Substitutions in a minibinder against a Bdellovibrionota polyhydroxyalkanoic acid system family protein

The binder covers a broad, largely hydrophobic surface of its target, a polyhydroxyalkanoic acid system family protein from Bdellovibrionota. Strands, helices and loops contribute aliphatic and aromatic side chains to this surface, along with several lysines and arginines. The binder is a helical protein of 93 residues, whose second helix lies against both strands and helices of the target. All structures and binding effects described here are computed, and none is an experimental measurement.

Target sequence: MATYKRSIPIPGKTSAEIYDRISKAISKFQENDSGKFGKFDITTDAASKSVKLESSHVTADLQCMDGEVQLAGKLSFLASAFKSKIDSGINDWVAKAFQS

Starting binder sequence: NPSEGMTPEEAERIANRAARIFTRPQRREGDRFFGSPNAGLVVLLFEIPGLIVVIMILSSRRLQRMLLDPEAEEEVEEIFDSIFRIFLEEAED

Each variant carries one or more substitutions in the binder and is compared with the best design so far, from which it is made.

Methionine in place of Leu51, in helix 2, is predicted to be neutral. Leucine rests against target Lys83, and methionine also reaches target Tyr4, Leu53 and Val58. Contacts with target Trp93, Ala97 and Phe98 are lost elsewhere, which may offset the longer reach.

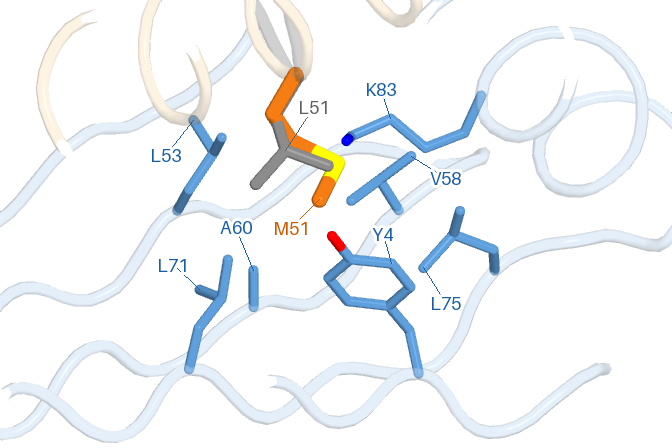
Methionine (orange) in place of Leu51 (gray), with target residues including Tyr4, Leu53, Val58 and Lys83 in blue. Each close-up shows one of several predicted models, with close polar atoms joined by dashes; only those that persist from model to model count as bonds in the text.

With phenylalanine in place of Ala15, in helix 1, computed binding holds steady. The ring keeps alanine's contacts with target Phe82 and Lys85 and adds target Leu78. Target Phe82 meanwhile trades binder Ile14 and Leu58 for Ala18, suggesting that the extra bulk mainly redistributes the packing.

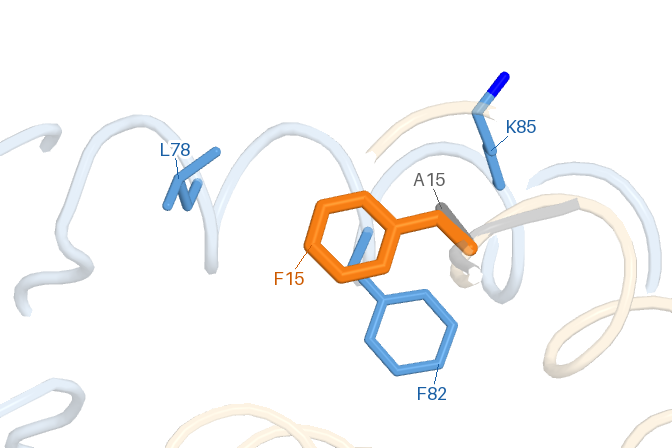
Phenylalanine in place of Ala15, with target Leu78, Phe82 and Lys85.

Phenylalanine in place of Ile57, in helix 2, gives a predicted loss. Either side chain meets target Phe82, but that residue loses binder Ile14 and Leu58, and binder Leu63 leaves target Phe37. The ring may fit less well than isoleucine, although a similar rearrangement around Phe82 carries no penalty in the previous variant.

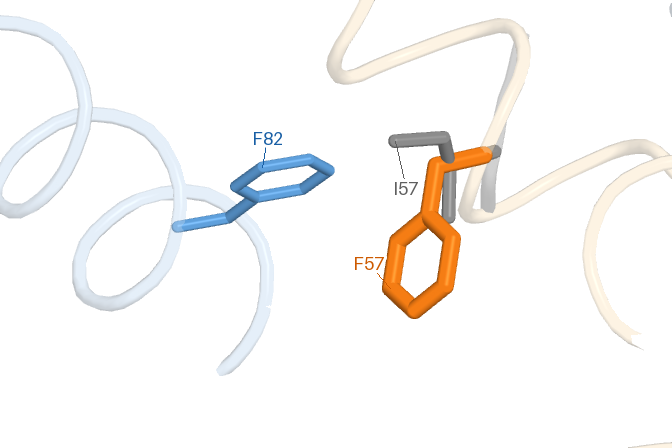
Phenylalanine in place of Ile57, beside target Phe82.

Methionine in place of Asp31, in helix 1, leaves computed binding about the same. Both side chains only graze target Trp93, so the added hydrophobic surface seems to find little to cover.

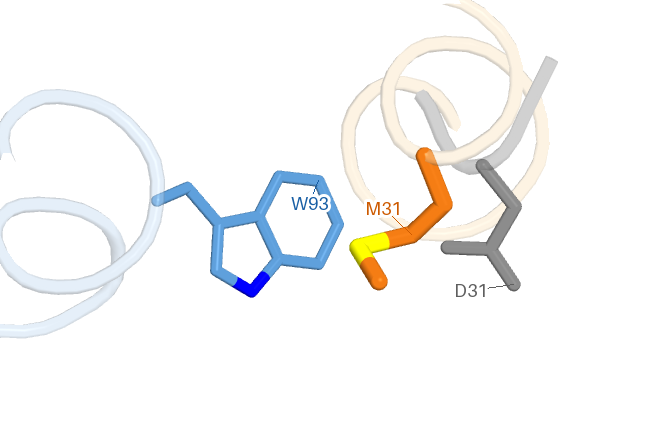
Methionine in place of Asp31, near target Trp93.

Tyrosine in place of Glu47, in helix 2, is predicted to be neutral. Glutamate forms salt bridges with target Arg6 and Lys83 and a hydrogen bond with Tyr4, but sits near the like charge of target Asp87. Tyrosine instead hydrogen-bonds to target Arg6 and Asn91 and lies against Ile8, Ile90 and Val94. Added packing and relief of repulsion plausibly balance the lost salt bridges.

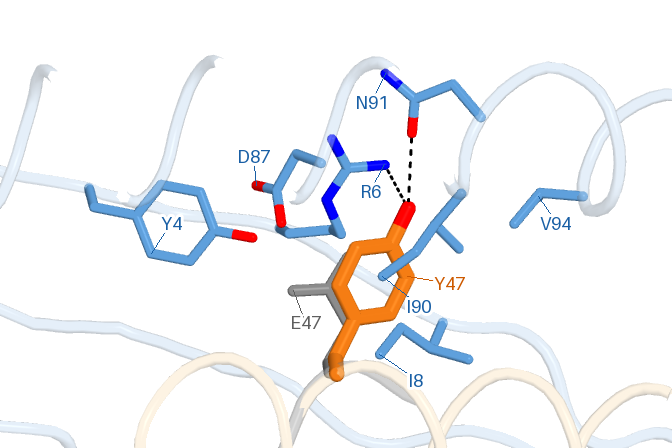
Tyrosine in place of Glu47, among target Tyr4, Arg6, Ile8, Asp87, Ile90, Asn91 and Val94.

Glutamine in place of Asn38, in the loop before helix 2, brings no clear predicted change. Asparagine only brushes target Lys13 and glutamine finds no lasting partner, so there appears to be little to lose in this design.

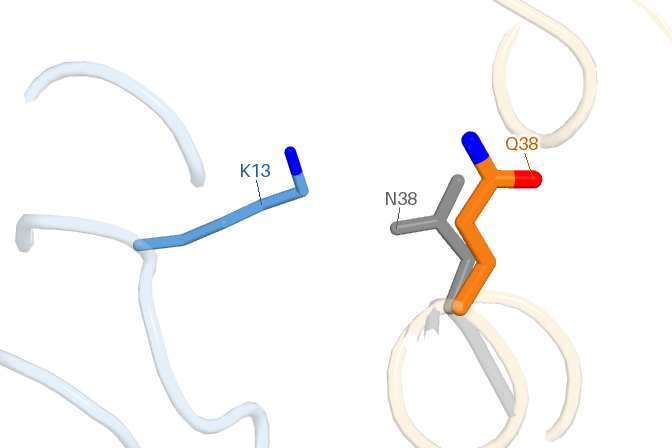
Glutamine in place of Asn38, near target Lys13.

Leucine in place of Ala19, in helix 1, is also predicted to be neutral. Alanine sits against target Lys85 and Ile86, whereas the larger leucine makes only marginal contact with them. Elsewhere, contacts with target Phe98 appear while some with Gly89 and Trp93 disappear, perhaps an even exchange.

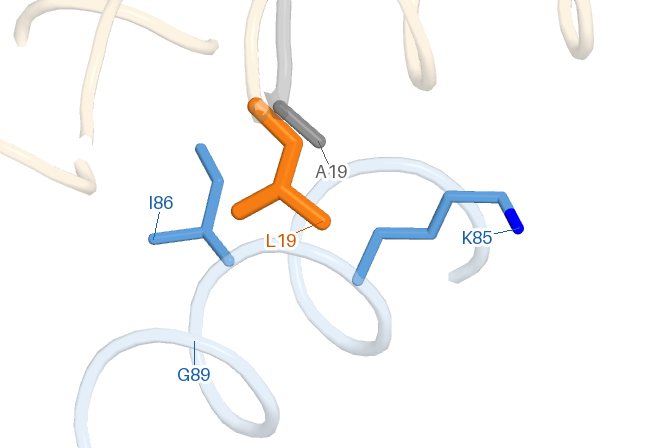
Leucine in place of Ala19, with target Lys85, Ile86 and Gly89.

Valine in place of Thr23, in helix 1, keeps computed binding level. The two are similar in shape and both contact target Gly89 and Ile90, which suggests that the threonine hydroxyl contributes little. The starting sequence remains the best design so far.

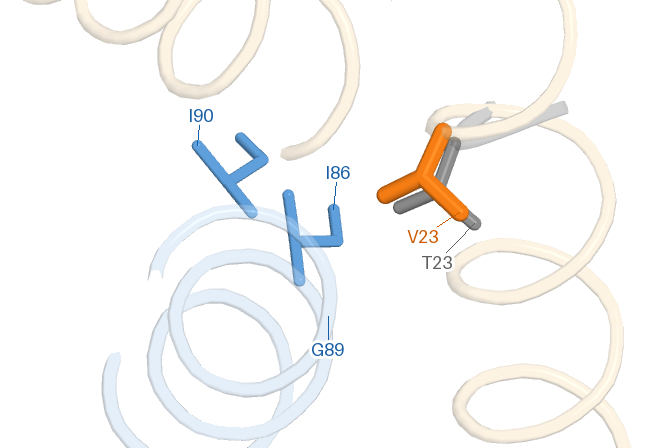
Valine in place of Thr23, with target Ile86, Gly89 and Ile90.

With methionine in place of Phe46, in helix 2, computed binding goes up. Phenylalanine contacts target Trp93, while methionine reaches both Trp93 and Ile90, possibly because a flexible chain follows this hydrophobic patch better than a rigid ring. Binder Phe34 loses contacts, but binder Val42 gains target Phe98 and the binder's tail makes new polar contacts with target Lys13 and Arg21, so the benefit may not be wholly local. Met46 is carried forward.

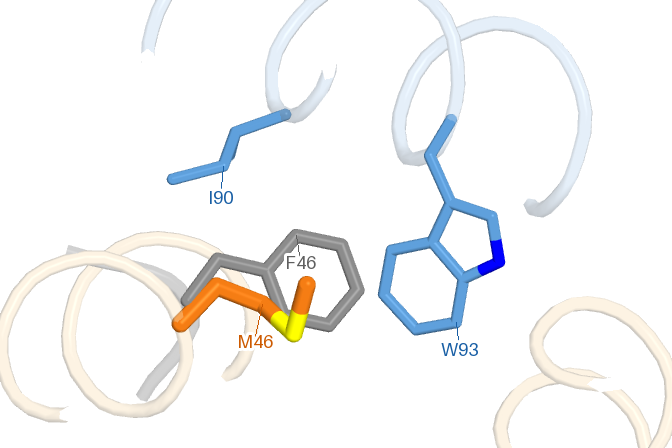
Methionine in place of Phe46, with target Ile90 and Trp93.

Isoleucine in place of Asn38 is predicted to be deleterious. In the Met46 design, this loop asparagine hydrogen-bonds to the backbone of target Pro11, while isoleucine holds no stable contact. Loss of that bond may explain the result, since it is absent from the starting design, where glutamine is tolerated.

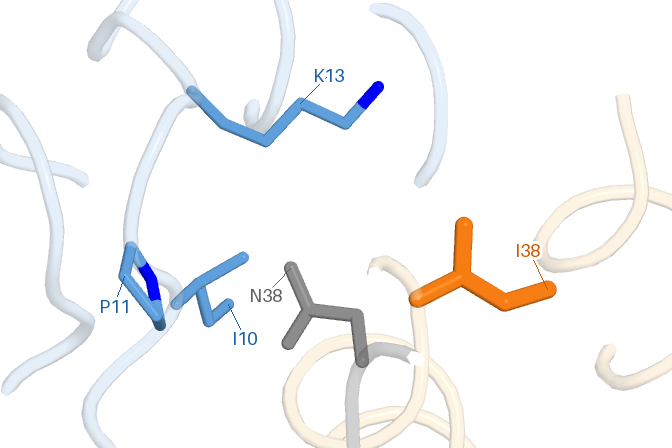
Isoleucine in place of Asn38, near target Ile10, Pro11 and Lys13.

With tyrosine in place of Leu44, in helix 2, computed binding goes down. Leucine nestles among target Ile8, Ile10, Ile22 and Val69, and tyrosine retains only Ile8 and Ile22. This aliphatic pocket probably accommodates a long, flat ring with a polar tip poorly.

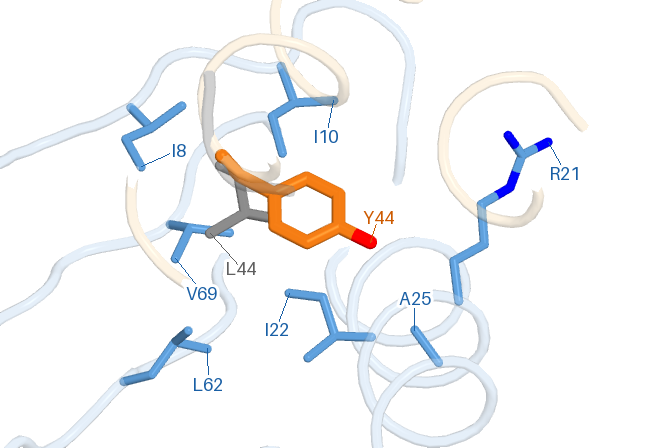
Tyrosine in place of Leu44, among target residues including Ile8, Ile10, Ile22 and Val69.

Asparagine in place of Ser59, at the end of helix 2, is predicted to be neutral. Serine skims target Phe37, Gly38 and His57, whereas asparagine hydrogen-bonds to the backbone of target Lys39. Binder Leu51 and Ile55 both lose target Leu53, which may cancel the value of the new bond.

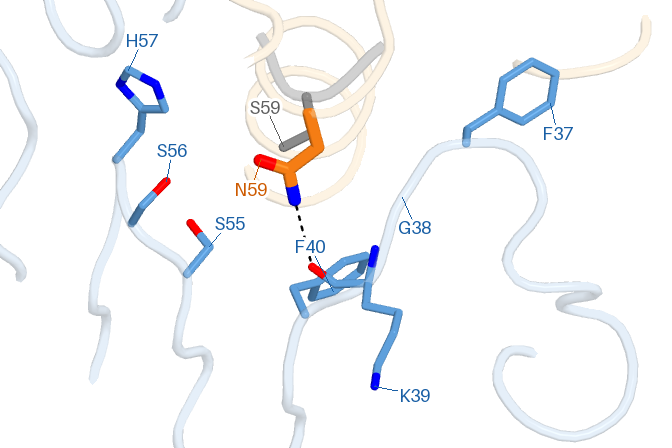
Asparagine in place of Ser59, with target residues including Phe37, Gly38, Lys39 and His57.

Methionine in place of Gln26, leucine in place of Ala39 and arginine in place of Glu92 together give a predicted gain. In helix 1, Gln26 has no persistent partner, but methionine lies against target Gly89, Ile90 and Trp93. In helix 2, Ala39 meets only target Phe98, while leucine also covers Trp93 and Ala97. In the tail, position 92 keeps its backbone hydrogen bond to target Arg21. Fuller burial around target Trp93 is a plausible cause, though no substitution is tested alone. All three are carried forward.

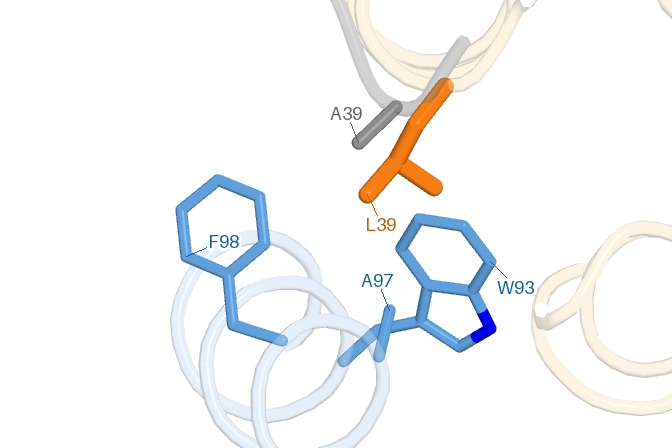
Leucine in place of Ala39, with target Trp93, Ala97 and Phe98.

Asparagine in place of Ser59, tried on this updated design, makes no appreciable difference to computed binding. Like serine, it now has only glancing contacts around target Phe37 and Gly38, and target His57 merely switches its hydrogen bond from the backbone of binder Leu58 to binder Ser3.

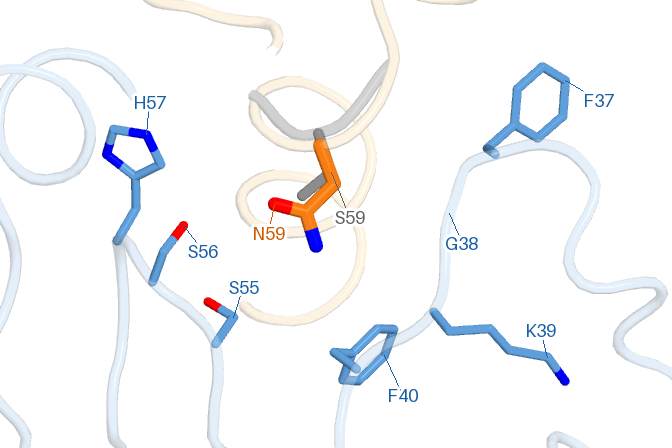
Asparagine in place of Ser59, near target Phe37 to Phe40 and Ser55 to His57.

Valine in place of Pro25, in helix 1, is predicted to be beneficial. Neither residue has a sustained contact with the target, and the mixed changes elsewhere do not explain the result. Valine can donate the backbone hydrogen bond that proline cannot, so it may steady the helix next to binder Met26. Val25 is carried forward.

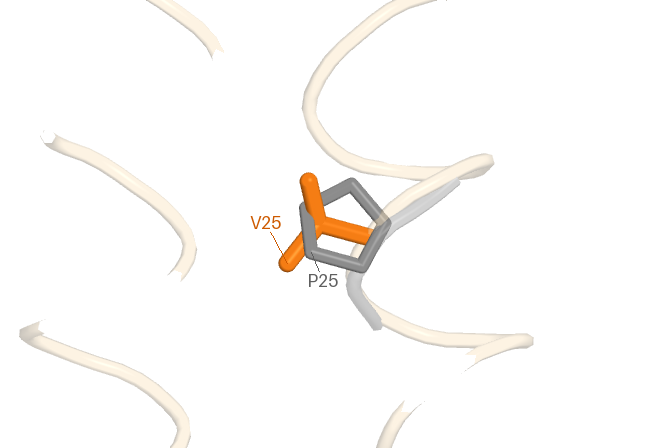
Valine in place of Pro25, with no target residue near enough to be drawn.

Proline in place of Ala11, lysine in place of Leu41 and glutamate in place of Met66 together produce a large predicted loss. Leu41, in helix 2, lies along target Lys13 and Arg21, whereas lysine gives up that packing and puts a positive charge near Arg21. Pro11 contacts target Leu78 more closely than alanine does but may distort helix 1. In helix 3, Glu66 loses methionine's faint contact with target Phe37. Repulsion and helix strain are both credible causes and cannot be separated here.

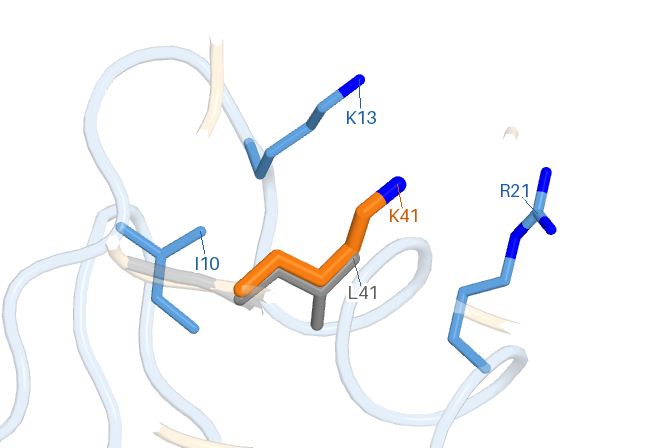
Lysine in place of Leu41, with target Ile10, Lys13 and Arg21.

Leucine in place of Asn16, in helix 1, leaves computed binding essentially unchanged. It stays against target Lys85 but cannot form asparagine's hydrogen bond to it. That bond seems dispensable, perhaps because water competes for the lysine.

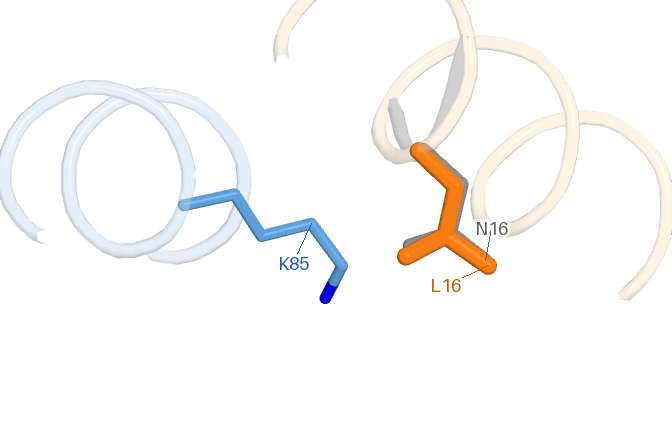
Leucine in place of Asn16, beside target Lys85.

With tryptophan in place of Phe22, threonine in place of Val54 and tryptophan in place of Glu90, computed binding goes down. In helix 1, Trp22 meets the same target residues as phenylalanine, Ile86 and Ile90. In helix 2, Thr54 loses target Lys83 and brings a hydroxyl to the nonpolar target Ala79 and Phe82. In helix 4, Trp90 keeps the backbone hydrogen bond to target Arg21 but loses the packing against it, as well as a negative charge suited to this basic region. Any of these may contribute.

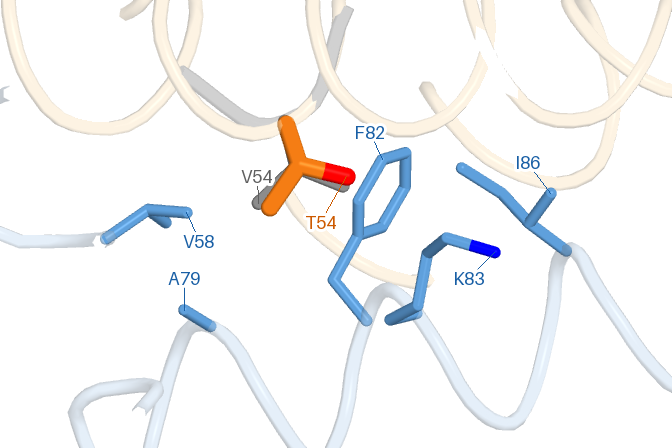
Threonine in place of Val54, among target Val58, Ala79, Phe82, Lys83 and Ile86.

Isoleucine in place of Leu41, valine in place of Leu51 and threonine in place of Ile52, all in helix 2, are jointly predicted to be deleterious. Ile41 keeps target Arg21 and exchanges Lys13 for Ile10. Val51 keeps target Lys83 but no longer reaches Leu71, and Thr52 keeps target Phe29 but loses Phe40. The smaller side chains may underfill the interface, and added beta-branching may weaken the helix, but the individual effects are unresolved.

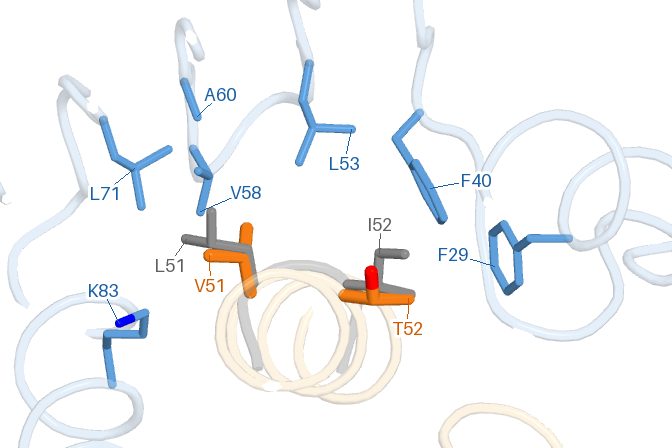
Valine in place of Leu51 and threonine in place of Ile52, with target residues including Phe29, Phe40, Leu71 and Lys83.

The best design overall carries Val25, Met26, Leu39, Met46 and Arg92. It shows a large predicted gain over the starting design, and its interface is modelled with confidence.

Final binder sequence: NPSEGMTPEEAERIANRAARIFTRVMRREGDRFFGSPNLGLVVLLMEIPGLIVVIMILSSRRLQRMLLDPEAEEEVEEIFDSIFRIFLEEARD

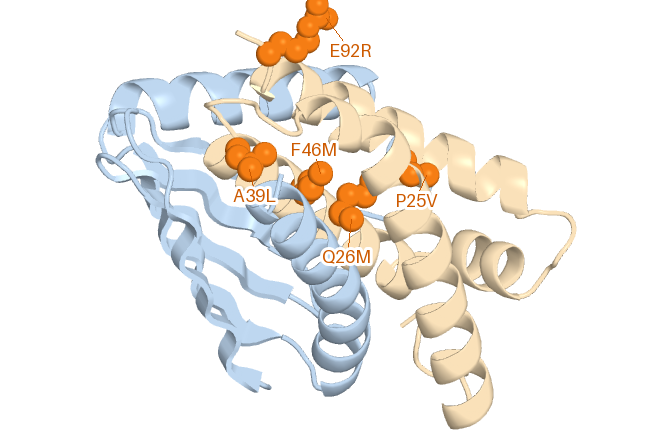
The whole final complex, with the target in pale blue, the binder in pale orange and the side chains that differ from the start as orange spheres.

For this target, the predictions favor a binder whose second helix presents well-fitted aliphatic side chains: Leu44 in the pocket around target Ile8 and Ile22, Ile57 against target Phe82 and, on the evidence of combined substitutions, Leu41, Ile52 and Val54. Position 51 accepts leucine or methionine, and position 47 accepts glutamate or tyrosine, both of which bond to target Arg6. Binder Ile48, Ile55 and Leu58, and the hydrophobic face of helix 4 against target Phe29, also carry the modelled interface but are untested. Around target Ile90 and Trp93, the predictions favor flexible hydrophobic residues, namely Met46 and, as a set with Arg92, Met26 and Leu39. They also prefer valine to proline at binder position 25 and asparagine to isoleucine at 38.

The predictions disfavor the aromatic replacements tried at binder positions 44 and 57. They also disfavor combinations that shrink or add polarity to the hydrophobic face of helix 2, or that introduce a helical proline along with a positive charge near target Arg21. Extra contacts or a new hydrogen bond do not by themselves ensure a predicted gain, particularly when packing is lost elsewhere.